Researcher: What surface does the binder cover? The target is a DUF433 domain-containing protein from Cyanophyceae: MTLQELQERVLQLPLQDRWQLVQQLLGSIQQETLEIGLPLNDEQAFPQIQYWTGTSGQANASIKGTGIRVQTIVIANTEWAWDVNKIAEEYDLSPAQVAEALRFYEAHKAEINDAISSGVALEAAAIHA

The starting binder is a nanobody: QVQLVESGGGLVQAGGSLRLSCAASGLTFSRRPTGWFRQAPGKEREFVAAILPKSYTKYADSVKGRFTISRDNSKNTQYLQMNSLKPEDTAVYYCAADGVDDSVNSDEELYWGQGTQVTVSS

Modelled complex:
Amino acid sequence: MTLQELQERVLQLPLQDRWQLVQQLLGSIQQETLEIGLPLNDEQAFPQIQYWTGTSGQANASIKGTGIRVQTIVIANTEWAWDVNKIAEEYDLSPAQVAEALRFYEAHKAEINDAISSGVALEAAAIHA
Amino acid sequence: QVQLVESGGGLVQAGGSLRLSCAASGLTFSRRPTGWFRQAPGKEREFVAAILPKSYTKYADSVKGRFTISRDNSKNTQYLQMNSLKPEDTAVYYCAADGVDDSVNSDEELYWGQGTQVTVSS
Repeated sequence: MTLQELQERVLQLPLQDRWQLVQQLLGSIQQETLEIGLPLNDEQAFPQIQYWTGTSGQANASIKGTGIRVQTIVIANTEWAWDVNKIAEEYDLSPAQVAEALRFYEAHKAEINDAISSGVALEAAAIHA
Repeated sequence: QVQLVESGGGLVQAGGSLRLSCAASGLTFSRRPTGWFRQAPGKEREFVAAILPKSYTKYADSVKGRFTISRDNSKNTQYLQMNSLKPEDTAVYYCAADGVDDSVNSDEELYWGQGTQVTVSS
């Protein structure tokens, strides 16, 4: 089966099935990209993560539509030892959003660790106390 | 426009108690992490306590067991109950709220109140 034939079949699926395939394909690409180090732009690899710049001038990676920063998720996972489901419950997020933030961290460790050290989020300040 | 207004500070003897309040307008405390920080003269501002949207709480080690953070969602107000106060607790106490949620497009990383002075005499 050619790629074009596969694409034609996929486009005939119901909208919900197409959405599910997109989510699974993005997860597969993200995992393989991390394993082999192949560069991929952040929009393609992490569609639920966005950047915004606050009054400090620091770029903040956060979950789209929520304002919850990736560093917040990372602190809860690493310092508080919360799993994905616990974090999702406490921050009113989906497990998929939390898992993507943790994958984003694995790809951007230096950046997120620097953000945690700067203490701009409430949870980061708690570590430094 | 976001505004956080603290109250309840003052002078108290060591071993005493105070309750701080922070009322918010322009944002909803229950939708974001919120908390309290303090700054003593000549020191950097330090974390005291936080409360998460589902009411999980975190405390600085120096205040655990003595301070309790809580929230009244119907009044859009958070509280810091401070018991067994020590002279080391003397500081300006600031209410803080995370600036970004799904209902607010904000330029601020954190919103801060004006501060309320707490002085603990020996």

Modeller: It covers target strands and loops around Trp52 and Arg69, a patch containing Trp80, Trp82, Glu90 and Tyr91, and the helix bearing Leu122. CDR3 takes the first region, CDR2 the second, and the binder's framework residues Phe37 and Phe47 meet the helix. Numbering is sequential along each chain, with no antibody scheme. All structures and binding changes here are computed, not measured.

Researcher: My budget only covers variants that improve binding. Does T57A/N105Y/E109D qualify?

Modeller: It doesn't; predicted binding is flat. Binder positions 57 and 105 make no steady contact before or after. The shorter Asp109 loses target Trp52 but keeps Glu109's hydrogen bonds to target Ser56 and Arg69. The starting sequence remains the working design.

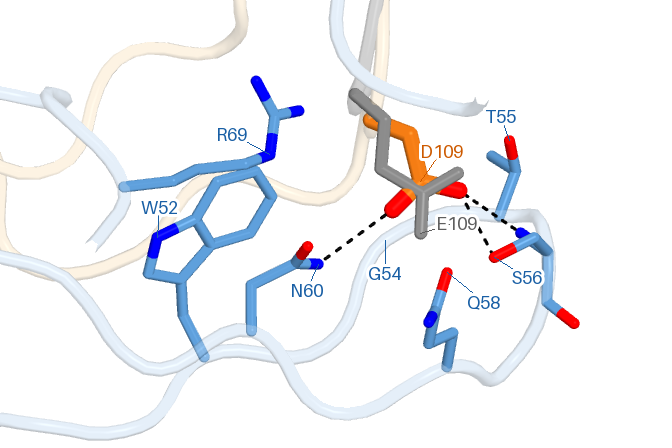
E109D near target Trp52, Ser56 and Arg69, with the old side chain gray, the new one orange and target residues blue. The close-ups each come from a single predicted structure, whose polar contacts are dashed; the discussion ignores those that don't recur across predictions.

Researcher: Is K54R/Y56T/E109Y worse at binding than the working design?

Modeller: Yes, predicted to be far worse, with no reliable placement on the target. In the working design, Lys54 and Tyr56 lie against target Glu90, and Glu109 hydrogen-bonds to target Ser56. Losing a ring at 56 or adding one at 109 could be responsible, but the swaps can't be separated.

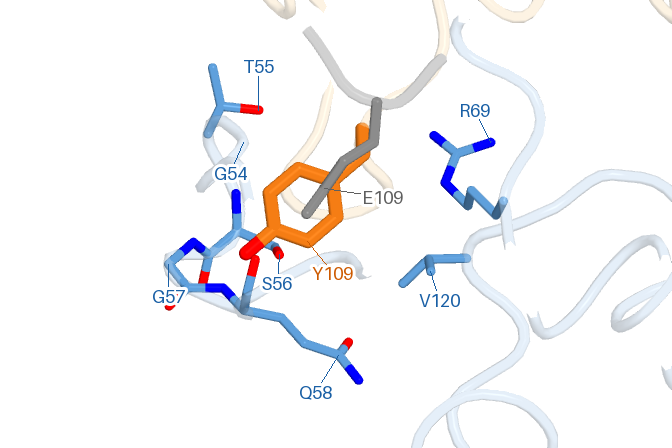
E109Y overlaid on the earlier pose, near target Ser56, Gln58 and Arg69.

Researcher: Say whether R31F/P53S/Y56F hurts or helps binding.

Modeller: It helps greatly in the prediction, and this becomes the working design. Arg31 has no steady partner, whereas Phe31 rests against target Tyr91 and Asp92. Pro53 only grazes target Glu90; Ser53 hydrogen-bonds to it and fits against target Trp82 and Tyr91. Phe56 trades the tyrosine's Glu90 contact for target Trp80 while keeping Trp82. Binder Leu52 also gains a backbone hydrogen bond to target Tyr91. Rings beside rings and a hydroxyl beside a carboxylate make chemical sense, though the credit is shared.

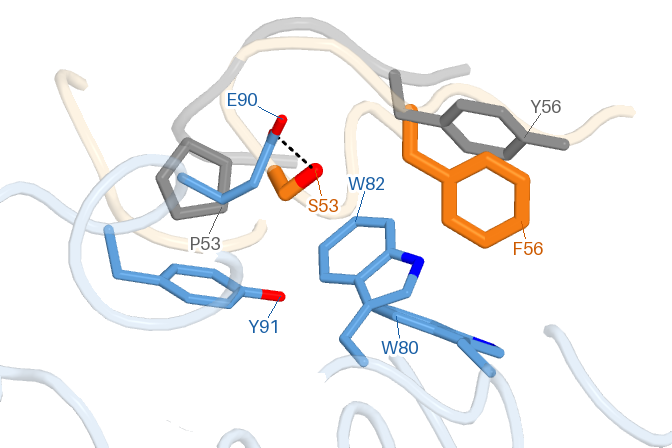
P53S/Y56F near target Trp80, Trp82, Glu90 and Tyr91, with the old binder overlaid on the new pose.

Researcher: Does R32L/D98E/V100D compromise binding relative to the working design?

Modeller: No, the predictions roughly match, so nothing is kept. Leu32 sits closer than arginine against target Gly67 and Ile68. Glu98 gives up aspartate's salt bridge to target Arg69 but hydrogen-bonds to the target's Leu122 backbone. Asp100 loses valine's contacts with target Trp52 and Arg69. Gains and losses may cancel.

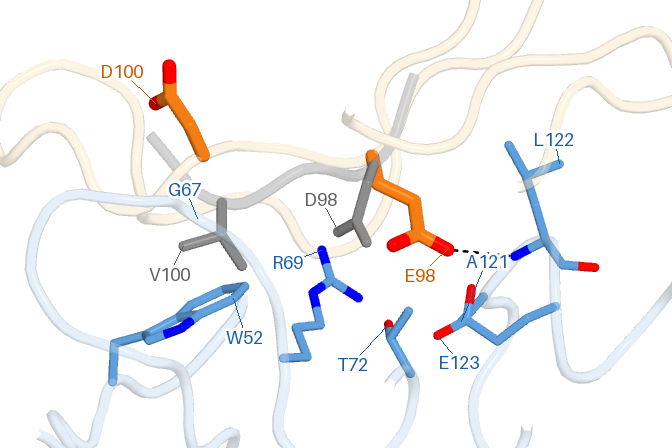
D98E/V100D near target Trp52, Gly67, Arg69 and Leu122.

Researcher: Does F31W/L52F/F56Y earn a place in the budget?

Modeller: It doesn't; predicted binding falls sharply. Trp31 hydrogen-bonds to target Asp92 but loses phenylalanine's contact with target Tyr91. Phe52 keeps leucine's neighbours yet loses the backbone hydrogen bond to Tyr91. Tyr56 still meets both target Trp80 and Trp82. Larger side chains may unsettle the fit around Tyr91.

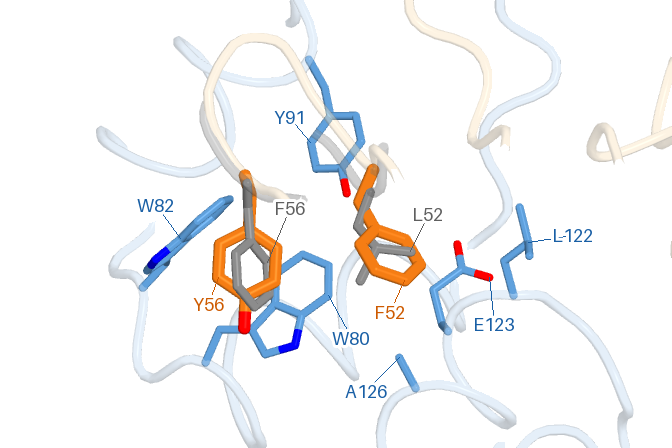
L52F/F56Y near target Trp80, Trp82, Tyr91 and Leu122.

Researcher: Is S53K/D98E/D107H a weaker binder than the working design?

Modeller: Yes, much weaker by prediction, and no trustworthy pose emerges. The swaps replace Ser53's snug bond to target Glu90, Asp98's salt bridge to target Arg69, and Asp107's contact with target Gly54 and Thr55. Glu98 is tolerated in another combination, so I suspect the lysine or histidine more.

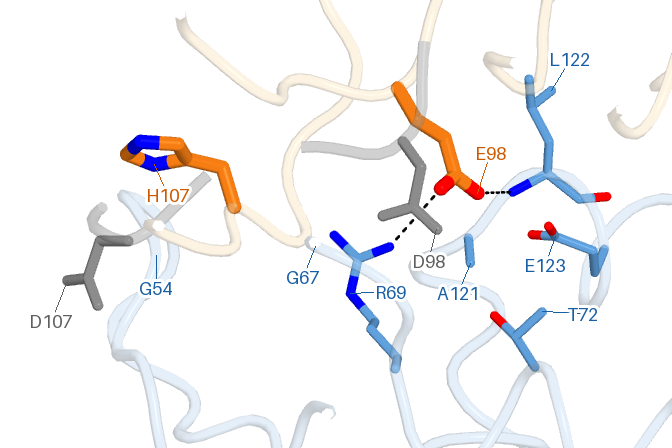
D98E/D107H near target Gly54, Arg69 and Leu122.

Researcher: Does K54N/E109W help or hurt?

Modeller: It hurts badly in the model, which cannot place this variant with confidence. Binder Lys54 normally hydrogen-bonds with target Glu89 and Glu90, an acidic stretch that should suit a positive charge. Binder Glu109 bonds to target Gln58 and Arg69, where tryptophan may be too bulky. Either swap could be the cause.

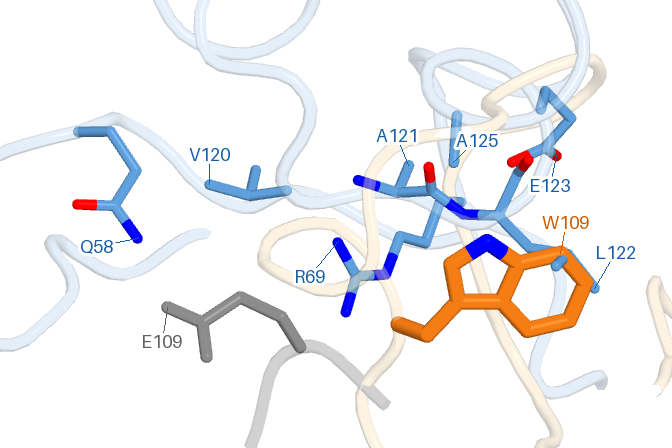
E109W overlaid on the earlier pose, near target Gln58, Arg69 and Val120.

Researcher: Does S53K/F56V/E108D compromise binding?

Modeller: Yes, predicted binding drops, and the pose shifts. Lys53 keeps only target Tyr91 among serine's partners, Val56 loses target Trp80, and binder Phe31 comes away from Tyr91. Where Glu108 only brushes target Arg69, Asp108 hydrogen-bonds to target Thr55, Ser56 and Asn60. Those bonds apparently cannot make up for the disrupted aromatic patch.

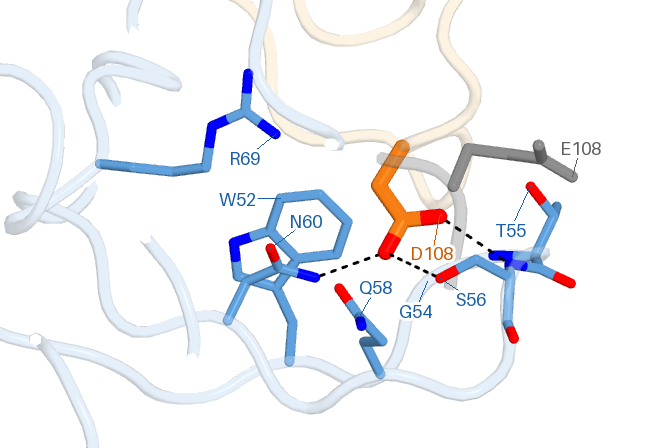
E108D near target Thr55, Ser56, Asn60 and Arg69.

Researcher: On the same budget, does G35A/E109T qualify?

Modeller: It qualifies; predicted binding goes up, and both swaps enter the working design. Gly35 hardly reaches target Leu122, while alanine's methyl group rests against it, plausibly filling a small hydrophobic gap. Thr109 gives up glutamate's contacts with target Gln58 and Val120, but lies against target Arg69 and bonds to it through its side chain instead of its backbone. Either or both may contribute.

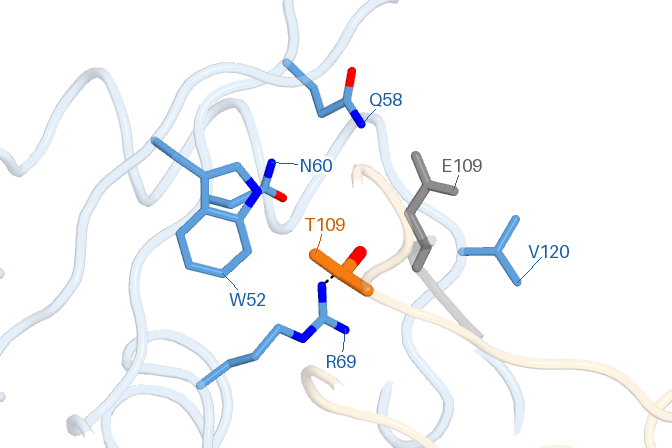
E109T near target Gln58, Arg69 and Val120.

Researcher: Is V104I/D107G worse than the working design?

Modeller: No, they're predicted to be comparable, and the working design stands. Ile104 meets target Gln50 just as valine does. Gly107 loses aspartate's hydrogen bonds to target Thr55 and Gln58, but binder Glu108 picks up a bond to Thr55, which may compensate.

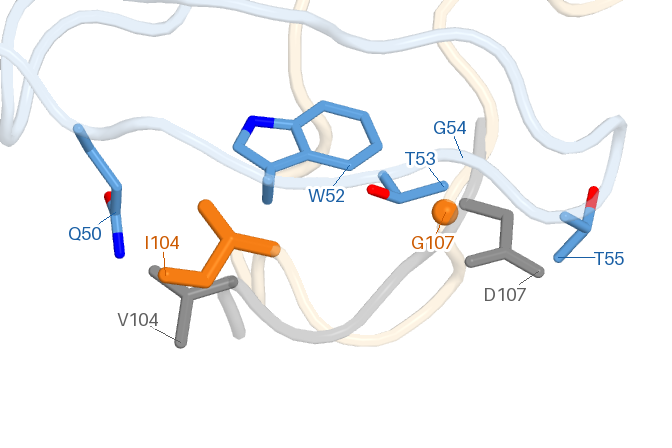
V104I/D107G near target Gln50, Gly54 and Thr55.

Researcher: Say whether R32G/L52Y/V100Q hurts or helps.

Modeller: It hurts, with a large predicted loss. Gly32 drops arginine's hydrogen bond to the target's Gly67 backbone. Tyr52 bonds to target Glu123 but loses leucine's contacts with target Leu122 and Ala126, and binder Phe31 leaves target Tyr91. Gln100 still touches target Trp52. With a ring at binder position 52 again part of a poor variant, I infer that leucine's shape fits better.

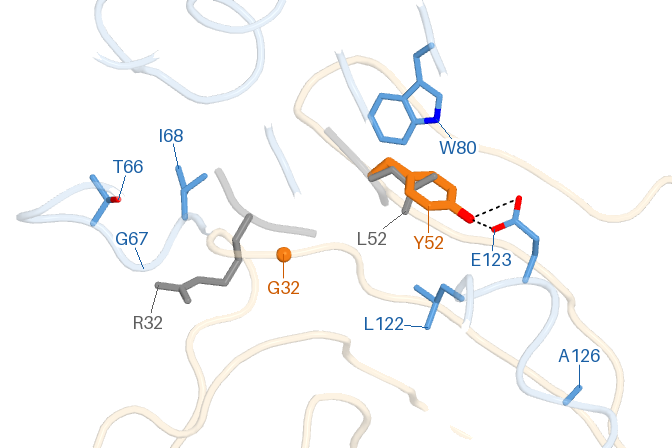
R32G/L52Y near target Gly67, Trp80, Leu122 and Glu123.

Researcher: Does A35G/F56S compromise binding relative to the working design?

Modeller: Yes, the model expects weaker binding. Gly35 lets the contact with target Leu122 fade, and serine at binder position 56 retains target Trp82 but loses Trp80. Both swaps remove hydrophobic surface, the likely cost.

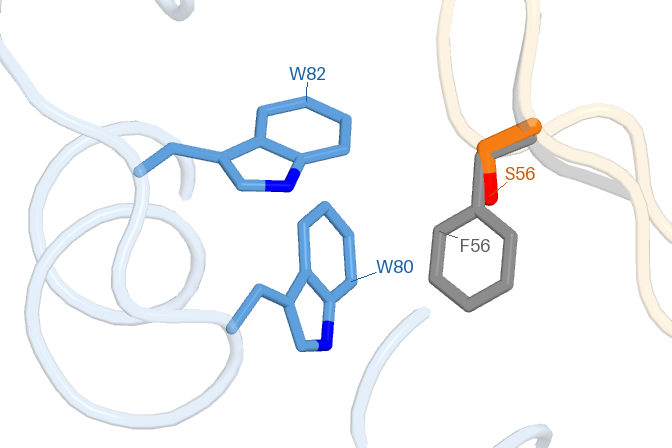
F56S near target Trp80 and Trp82.

Researcher: Is S55T/F56M worth budgeting for as an improvement?

Modeller: It isn't; predicted binding is level, so neither swap is kept. Threonine at binder position 55 preserves serine's hydrogen bonds to target Glu90. Met56 reaches both target Trp80 and Trp82, as phenylalanine does and valine and serine do not. That suggests hydrophobic reach matters more here than aromaticity.

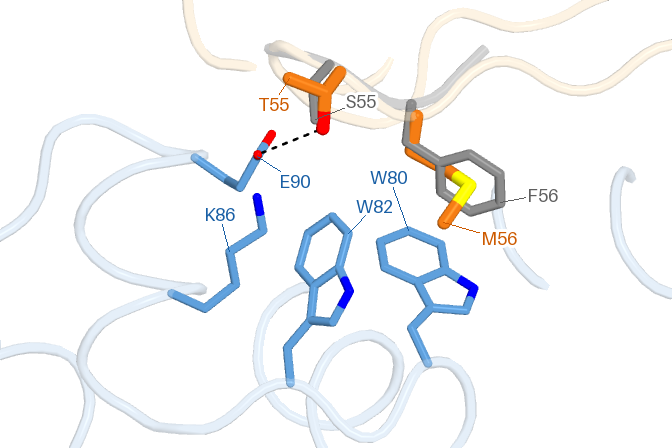
S55T/F56M near target Trp80, Trp82 and Glu90.

Researcher: Does F31D/A35V/K54Q bind worse than the working design?

Modeller: Yes, far worse in the prediction, with no dependable binding pose. Asp31 would replace a ring with a negative charge beside target Asp92. Val35 might crowd target Leu122, and Gln54 removes the positive charge near target Glu90. All are plausible causes, and none is isolated.

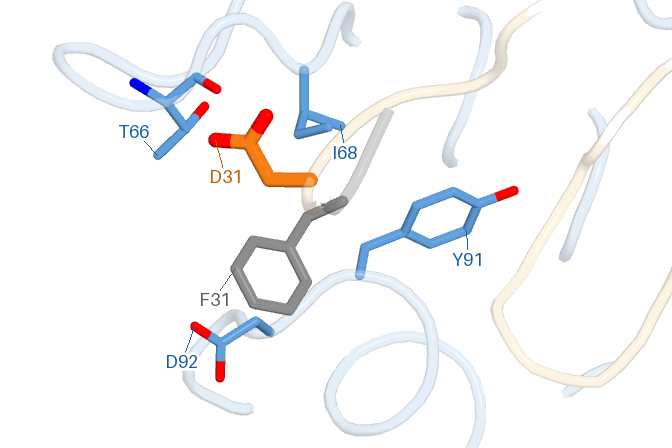
F31D overlaid on the earlier pose, near target Tyr91 and Asp92.

Researcher: Does D98G/V100S/D107E hurt binding or help it?

Modeller: It is predicted to hurt severely, leaving the binder's position uncertain. Gly98 cannot form the salt bridge to target Arg69, Ser100 offers less hydrophobic surface to target Trp52, and Glu107 lengthens a side chain that bonds to target Thr55. Several CDR3 contacts may be failing together.

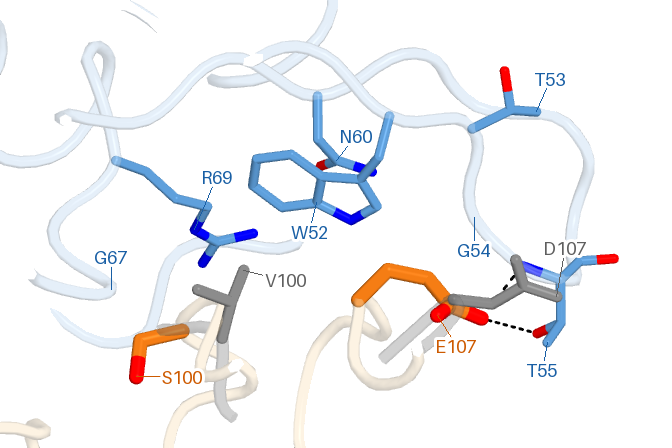
V100S/D107E near target Trp52, Thr55 and Arg69.

Researcher: Does D98N/T109Y compromise binding?

Modeller: Yes, heavily by prediction, and the model finds no convincing pose. Binder Asp98 and Thr109 both hold target Arg69. Asparagine removes the charge from one, and tyrosine puts a large ring in place of the other. Every large ring tried at 109 accompanies a steep loss, though always alongside other swaps.

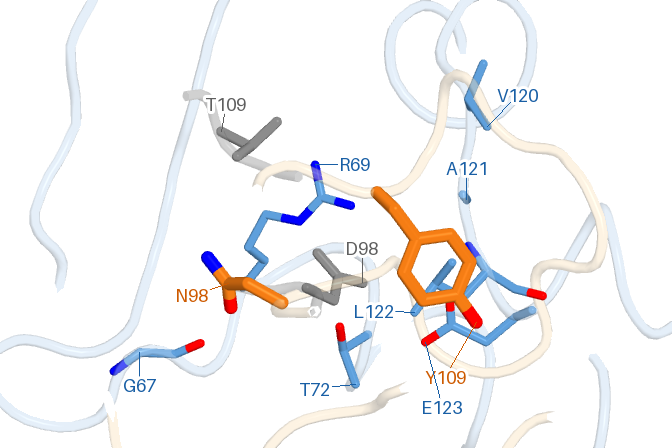
D98N/T109Y overlaid on the earlier pose, near target Arg69, Val120 and Leu122.

Researcher: If I only pay for improvements, does T109S/L110F qualify?

Modeller: It doesn't; expected binding hardly moves, and the working design stays. Ser109 keeps threonine's hydrogen bond to target Arg69, suggesting a small hydroxyl side chain suffices. Phe110 covers target Val120 and Leu122 as leucine does, so extra bulk seems tolerated there.

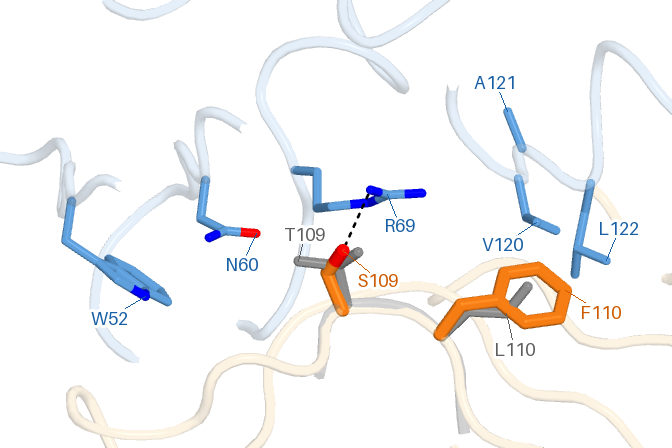
T109S/L110F near target Arg69, Val120 and Leu122.

Researcher: Is R32Q/K58V/N105Y worse at binding than the working design?

Modeller: No, it's predicted to be better, and all three swaps are kept. Gln32 loses arginine's bond to target Gly67, while Val58 keeps lysine's contact with target Ala126 without the charge. Unlike the idle asparagine, Tyr105 lies against target Trp52, and binder Asp102 gains hydrogen bonds to target Gln50 and Gly65. Tyr105 makes no steady contact in the first trial, so any benefit probably depends on its surroundings.

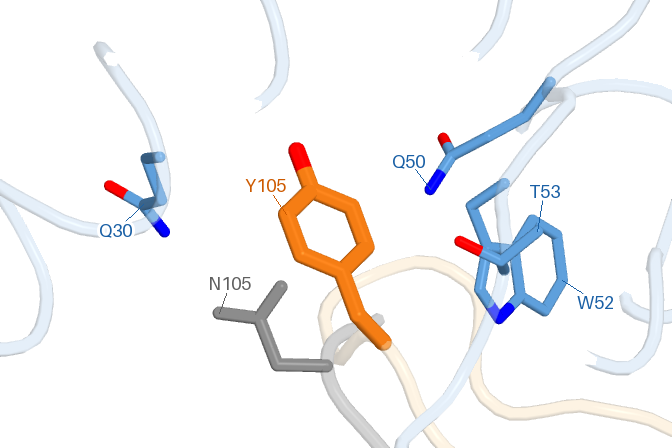
N105Y near target Gln50, Trp52 and Thr53.

Researcher: Which design is best overall?

Modeller: The one carrying R31F/R32Q/G35A/P53S/Y56F/K58V/N105Y/E109T. Its modelled interface is confident, and it is predicted to bind far better than the start: QVQLVESGGGLVQAGGSLRLSCAASGLTFSFQPTAWFRQAPGKEREFVAAILSKSFTVYADSVKGRFTISRDNSKNTQYLQMNSLKPEDTAVYYCAADGVDDSVYSDETLYWGQGTQVTVSS

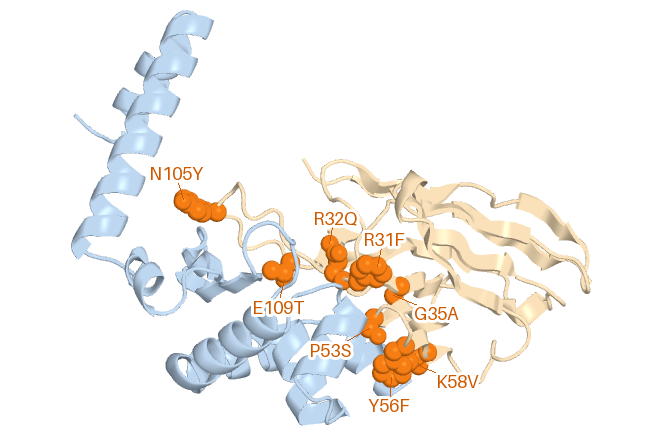
The final complex, with the target pale blue, the binder pale orange and side chains that differ from the start as orange spheres.

Researcher: What does this target want from a binder?

Modeller: Around target Trp80, Trp82 and Tyr91, the predictions favor Phe31, Leu52 and a long hydrophobic side chain at binder position 56, either phenylalanine or methionine. Target Glu90 suits small hydroxyl side chains at binder positions 53 and 55, with Lys54 between them. Against the target's Leu122 helix, the favored design keeps Ala35, the framework phenylalanines and a hydrophobic residue at 110. Target Arg69 pairs with an acid at binder position 98 and threonine or serine at 109, while Val100 and Tyr105 cover target Trp52.

The predictions discourage rings at binder positions 52 and 109, lysine at 53, short side chains at 56, replacing Lys54 and neutralizing Asp98. Every trial combines swaps, so these preferences are inferences, and real binding remains untested.